The target was a BFD-like [2Fe-2S] binding domain-containing protein from Gammaproteobacteria.

Target sequence: MKPDCHTAMIQLIQQARDAFPFGVPEAELCGGKCIGCPKKLLELVDTELCDWETRLEHGEVPKLGDISRLGKLCRNVHRGLKRNGVV

Starting nanobody, numbered sequentially along the chain: EVQLVESGGGLVQAGGSLRLSCAASGFTVRNSLMGWYRQAPGKQRVVVASIDSNGLTDYSNSVKGRFTISRDNAKNTVYLQMNSLKPEDTAVYYCAKFDGADLSDPFDLKFYWGQGTQVTVSS

Predicted complex (target, then binder):
């Protein structure tokens, strides 16, 4: 199977949508005792995912740097959420 | 066996130039998405430049206009020409072959990596 950036970006976005609790009300995160700002972290990731979803819908082909940066963002946010037991 | 061997790193004064080489074996560079990444002390490894199988290049904003990625398909080698070097460019530079998204480990991309070459830019 030949790897390509388009497929990798789609997979990365799906992984993020599956992993992050975007639909969970703020009051249910961390039992109200969050360390740092997990809601702000979720908003940051959501903004980036929506941006890329729109760009892909309009036919933009991502580059290696785009995928690498989004992956890094997702890993960093995941670490922050894991610290709070959210993921 | 896929192998990547970087060379050409060293100590250089600010404003200077270096050319990094990445000798590849076990696959064909022409058919691959290749990149240069760097890791400064205490920082995460980040993309610097990439070149795809069609020869299309891309650069991070911090190096655009100063660095040039290229390849020599006959030698199966990728290069990074680094001009106008700054102390902020100090890092271990890694050559990378992209191998797709990692379906088993979220948010990971699969790469083959070289061992890295140290670039140090003094002021």
């Amino acid at each position: 199977m030949k790897p390509d950036c388009h497929t990798a970006m789609i997979q990365l976005i799906q992984q993020a949508r599956d992993a992050f609790p975007f639909g969970v009300p703020e009051a249910e995160l961390c039992g109200g005792k969050c360390i740092g700002c997990p809601k702000k972290l979720l908003e940051l990731v959501d903004t980036e995912l929506c941006d890329w979803e729109t760009r892909l819908e309009h036919g933009e082909v991502p580059k290696l740097g785009d995928i690498s940066r989004l992956g890094k963002l997702c890993r960093n946010v995941h670490r922050g959420l894991k610290r709070n037991g959210v993921v | 066996e896929v192998q990547l061997v970087e060379s050409g790193g060293g100590l250089v004064q600010a404003g200077g130039s270096l050319r990094l080489s990445c000798a590849a074996s076990g696959f064909t560079v022409r058919n691959s998405l290749m990149g240069w990444y760097r890791q400064a002390p205490g920082k995460q490894r980040v993309v610097v430049a990439s070149i795809d199988s069609n020869g299309l290049t891309d650069y991070s904003n911090s190096v655009k206009g100063r660095f040039t990625i290229s390849r020599d398909n006959a030698k199966n080698t990728v290069y990074l020409q680094m001009n106008s070097l700054k102390p902020e460019d100090t890092a271990v530079y890694y050559c990378a072959k992209f191998d797709g998204a990692d379906l088993s480990d979220p948010f990971d991309l699969k790469f083959y990596w070289g061992q890295g070459t140290q670039v140090t830019v003094s002021s």

Every structure and outcome here was predicted by computer rather than measured.

The first mutant, L103→S/L109→K, changed the binder's CDR3 loop, where L103 grazed the target's Q11 and Q15 and L109 rested on its I67. The predicted call: worse. The mutant could not be placed reliably on the target, but a charged lysine was plausibly a poor partner for nonpolar I67.

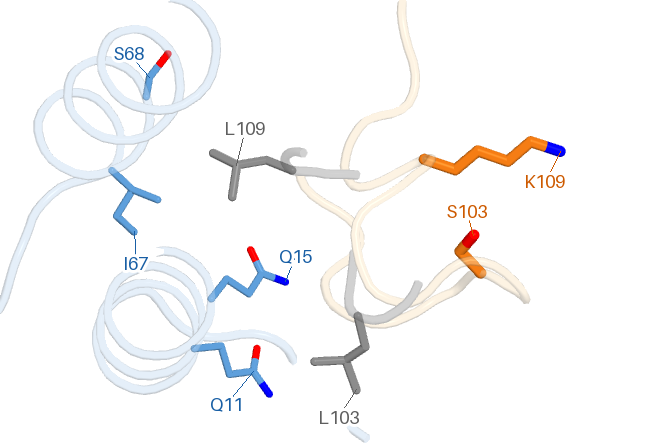
L103→S/L109→K laid onto the earlier pose, with old side chains in gray, new ones in orange and target Q11, Q15, I67 and S68 in blue. Each close-up shows one of several predicted models, with close polar atoms joined by dashes; the text counts only contacts that most of the models share.

S50→P/L109→Y replaced a CDR2 serine lying against target L64, along with the leucine on target I67. With these edits introduced, predicted affinity fell. No dependable pose emerged. Proline may have strained the backbone, or tyrosine may have been too bulky for the leucine's place.

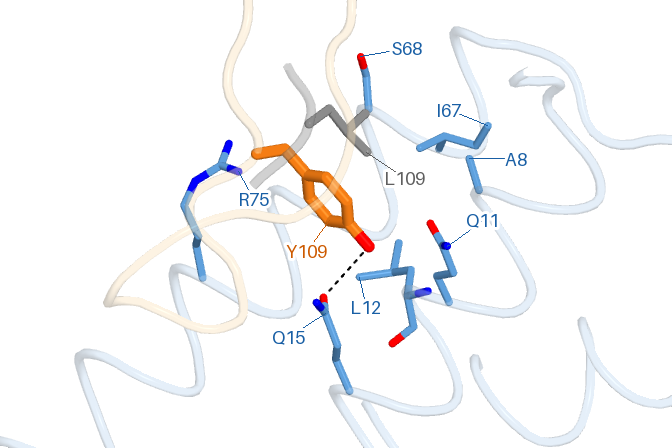
L109→Y, with target residues including I67, S68 and R75.

In F98→V/D105→E, both edits fell in CDR3. F98 had touched target P3, A8 and L64, while D105 had no regular partner. Following the change, the binder was predicted to bind more weakly. Its position was uncertain, though losing a ring that bridged separate stretches of the target seemed the likelier cause.

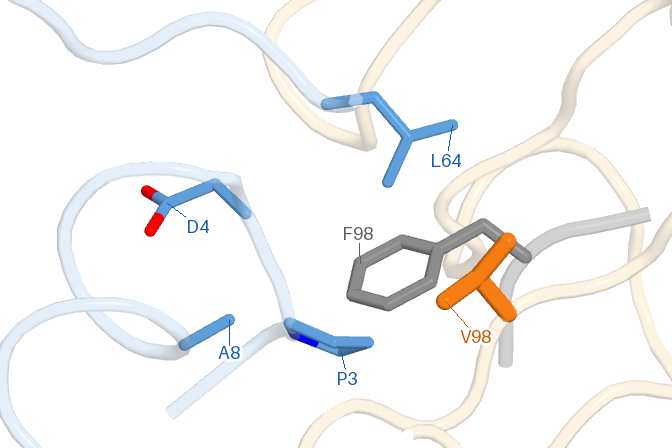
F98→V beside target P3, D4, A8 and L64.

T57→I/F98→A changed that same ring and a CDR2 threonine with no lasting target contact. The computed call: worse, leaving the starting design as the incumbent. There was no trustworthy pose to inspect, but alanine's methyl group probably could not fill the space between target A8 and L64.

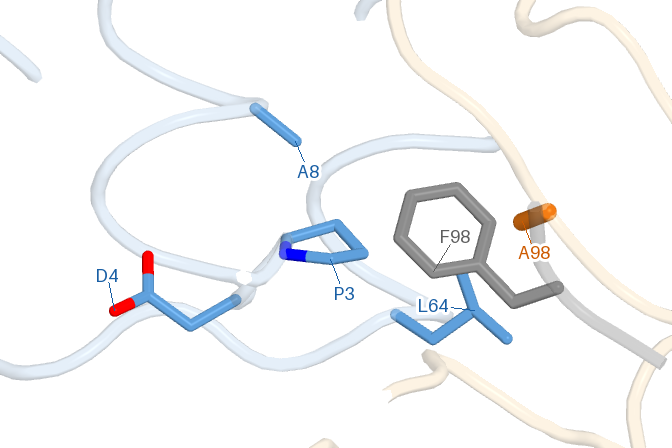
F98→A beside target P3, D4, A8 and L64.

D108→G removed a CDR3 aspartate that only brushed target R75. With glycine introduced, modelled affinity rose, and this mutant became the incumbent. G108 merely skimmed target Q15 and R75, so the contacts did not explain the gain. Perhaps the loop settled more easily without the aspartate.

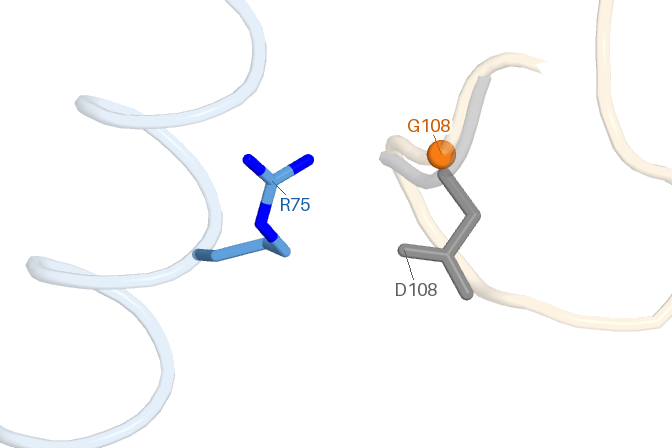
D108→G near target R75.

F98→L/L109→G altered the ring on target P3, A8 and L64 and the leucine that now lay against target I67 and S68. Following these edits, binding was expected to be weaker. No clear pose was found. Both edits removed nonpolar bulk from the interface, and either could have loosened the fit.

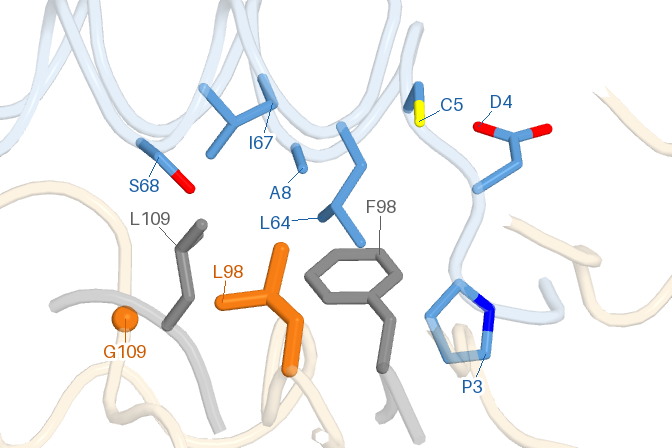
F98→L/L109→G, with target residues including P3, A8, L64 and I67.

L33→M/S53→T involved a CDR1 leucine resting on target L64 and a CDR2 serine just within reach of target K2. The predicted call: no real difference, so the incumbent stayed. M33 kept target L64 and reached C5, T53 had no regular contact, and the binder's V47 came away from target S68. Small gains and losses may have cancelled.

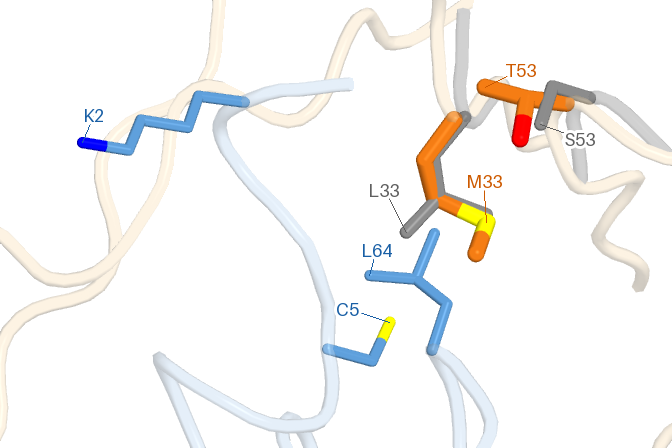
L33→M/S53→T near target K2, C5 and L64.

F98→V/G100→P changed the ring spanning target P3, A8 and L64 together with a CDR3 glycine that grazed P3. With the pair introduced, predicted affinity fell steeply. The binding geometry was unresolved. Proline may have compounded the loss of the ring by restricting a backbone that glycine had left flexible.

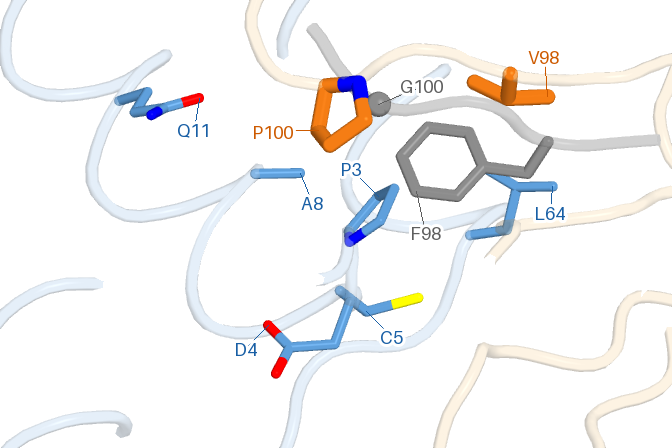
F98→V/G100→P, with target residues including P3, A8, Q11 and L64.

L33→I swapped the CDR1 leucine on target L64 for its isomer. Following this edit, the binder was predicted to bind more strongly, and it became the incumbent. I33 held on to target L64 and added D4 and C5. Methionine had also reached C5 with no net benefit, albeit alongside another edit, so isoleucine's branching close to the backbone may have been what suited this spot.

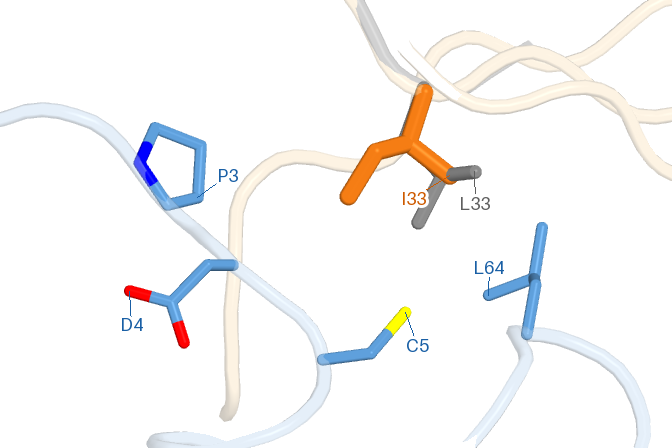
L33→I beside target P3, D4, C5 and L64.

G35→K/L103→F replaced residues in only faint contact: CDR1's G35 with target L64, and CDR3's L103 with target Q15. The computed call: far worse. The mutant had no reliable placement. A long, charged lysine may have found no room beside L64, although the new phenylalanine could also have interfered.

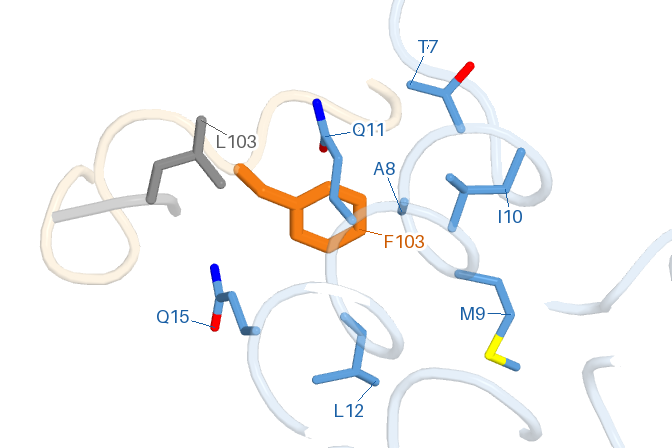
L103→F laid onto the earlier pose, with target residues including Q11, L12 and Q15.

D102→S/G108→N changed CDR3 residues that both skimmed target Q15, with G108 also brushing target R75. With these edits introduced, modelled affinity rose, and both passed into the incumbent. S102 formed a backbone hydrogen bond with Q15, and the binder's P106 settled against the same glutamine, while N108 only grazed R75. A closer fit around Q15 was a plausible reason, but neither edit was tested alone.

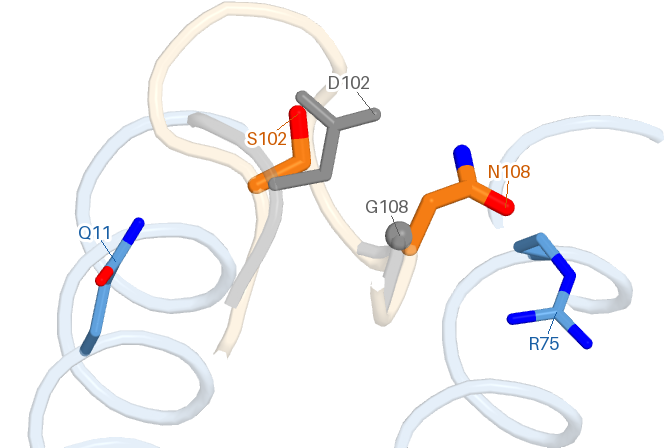
D102→S/G108→N near target Q11 and R75.

F98→M/F107→L exchanged a pair of CDR3 rings. F98 lay against target P3, A8, L64 and I67. F107 nestled among target L12, Q15, A16, A19, F20, C74, R75 and H78, with backbone hydrogen bonds to Q15 and R75. Following the edits, predicted binding was far weaker. M98 lost P3, and L107 lost L12, Q15 and R75, hydrogen bonds included. Despite some new contacts elsewhere, the binder's A101 left target A8 and Q11, and its S102 lost the bond to Q15. The rings probably helped seat the whole loop.

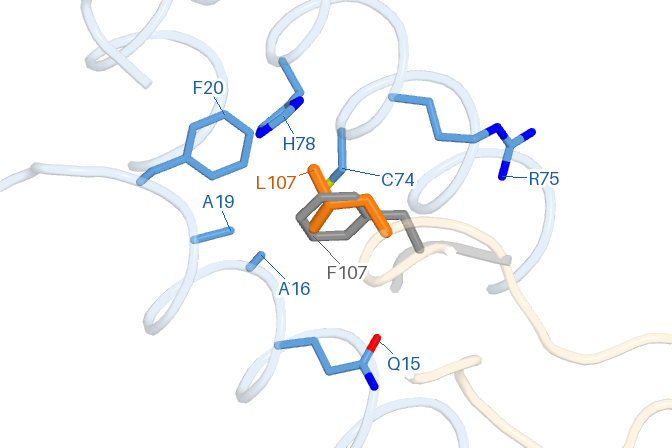
F107→L among target Q15, A16, A19, F20, C74, R75 and H78.

S32→Y/D105→E edited positions in CDR1 and CDR3 that had no consistent contact with the target. The predicted call: better, making this the incumbent. Y32 lay against target K2 and P3, and the binder's framework Y37 picked up target L64, while E105 remained without a partner. Tyrosine's reach toward the target's N-terminus offered the simplest explanation, though the glutamate's share was unknown.

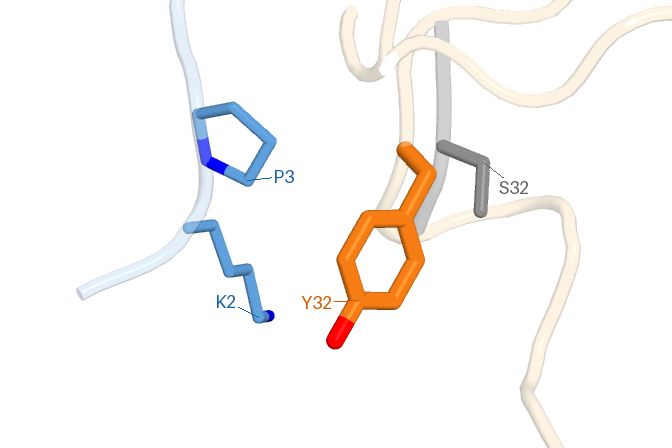
S32→Y beside target K2 and P3.

F107→L/F111→I replaced the ring lodged between the target helices bearing Q15 and R75, plus a CDR3 phenylalanine on target L64. With both edits introduced, computed affinity fell sharply. L107 touched only target A19, F20 and H78, and its backbone hydrogen bonds were gone. I111 found no steady partner, and the binder's Y32 slipped off target K2. The smaller side chains apparently could not cover the surfaces that the rings had.

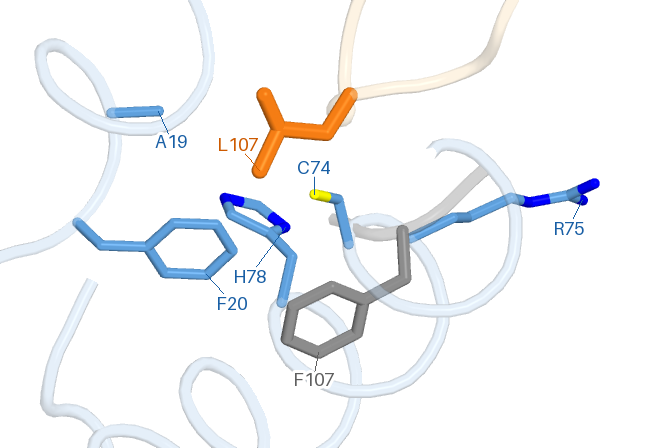
F107→L with the old binder laid onto the new pose, near target A19, F20, C74, R75 and H78.

A101→Q/F107→Q changed the CDR3 alanine on target A8 and Q11 and the ring among target Q15, A16, F20, C74, R75 and H78. Following these edits, the binder was expected to bind far more weakly. Q101 met target Q11, L12 and Q15, hydrogen bonding to the last. Q107 kept the backbone bonds to Q15 and R75 but packed only against C74. Hydrogen bonds seemed unable to make up for the lost nonpolar packing.

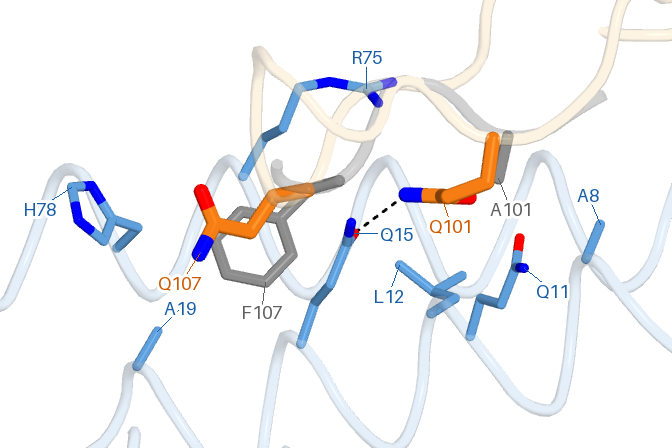
A101→Q/F107→Q, with target residues including Q11, L12, Q15, R75 and H78.

F98→S was a lone edit to the ring that by now touched target P3, D4, C5, A8, L64 and I67. The modelled call: far worse. No credible pose remained, but this time the loss could be assigned to position 98. A small, polar serine presumably left a largely nonpolar patch unfilled, in keeping with the earlier mutants that gave up this ring.

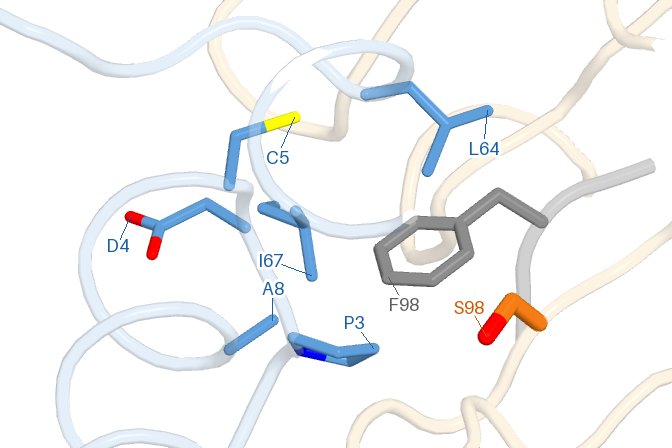
F98→S among target P3, D4, C5, A8, L64 and I67.

M34→V/F107→I altered a CDR1 methionine that grazed target L64 and the ring reaching from target Q15 to F20 and H78. With the two introduced, predicted affinity fell. I107 preserved the backbone hydrogen bonds and most of the packing but missed F20. V34 had no lasting contact, the binder's I33 lost target D4, and its Y37 shifted its packing from target L64 to S68. Isoleucine looked like a partial substitute for the ring, though the CDR1 edit may have cost something too.

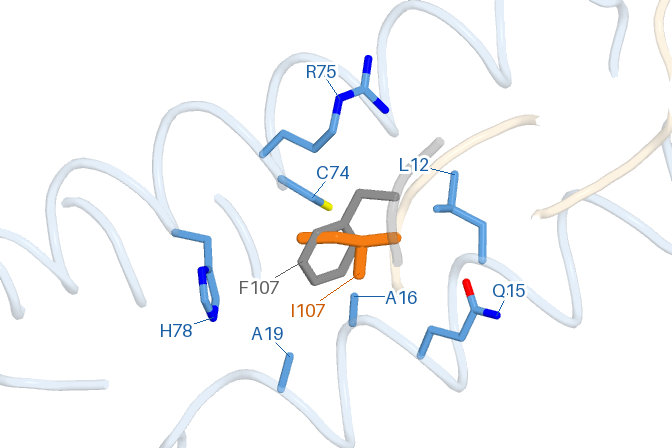
F107→I, with target residues including Q15, A16, C74, R75 and H78.

N31→E replaced a CDR1 asparagine lying against target K2. Following this edit, the binder was predicted to bind about as strongly as before, and the incumbent was kept. E31 retained the contact and added a salt bridge with K2. Near a chain end, where water probably competes for both charges, such a pairing may be worth little.

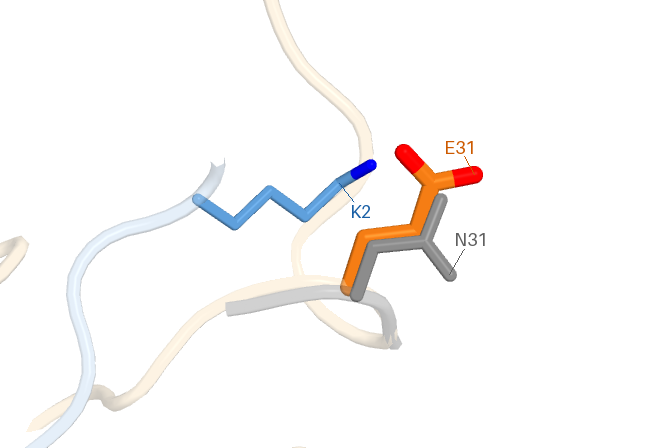
N31→E beside target K2.

The best design overall was therefore the incumbent carrying S32→Y/L33→I/D102→S/D105→E/D108→N, which was predicted to bind far better than the starting nanobody.

Its sequence: EVQLVESGGGLVQAGGSLRLSCAASGFTVRNYIMGWYRQAPGKQRVVVASIDSNGLTDYSNSVKGRFTISRDNAKNTVYLQMNSLKPEDTAVYYCAKFDGASLSEPFNLKFYWGQGTQVTVSS

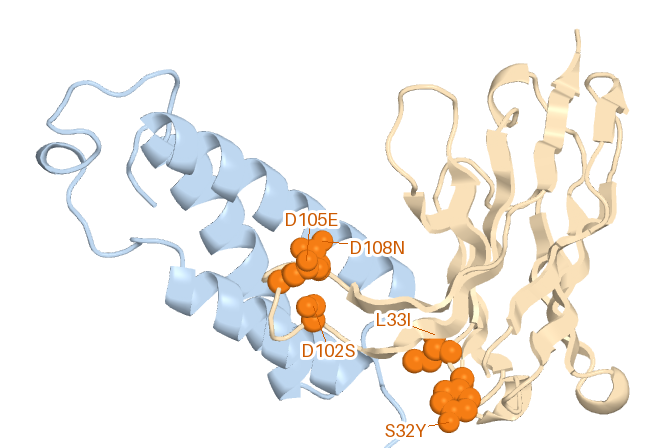
The final complex, with the target in pale blue, the binder in pale orange and side chains that differ from the start as orange spheres.

Against this target, the predictions favored a binder anchored by phenylalanines in CDR3. F98 covered the patch where the target's N-terminal stretch met its L64 and I67. F107 sat among target A16, F20, C74 and H78 while forming backbone hydrogen bonds with Q15 and R75. Every mutant that traded either ring for an aliphatic or polar side chain fared worse, though only F98→S did so without a companion edit.

Around these anchors, the predictions favored enclosing target L64 with the binder's branched I33, aromatic Y37 and F111, and small S50, and keeping a leucine at 109 against target I67 and S68. The best design also offered a tyrosine at 32 to target K2 and P3, and a serine at 102 and proline at 106 to target Q15, with a neutral residue at 108. Edits to avoid, with the caution that each was tried as half of a pair, included lysine at binder position 35, proline at 50 or 100, and lysine, tyrosine or glycine at 109. An extra salt bridge to target K2 brought no clear predicted gain, and close nonpolar packing appeared to matter most.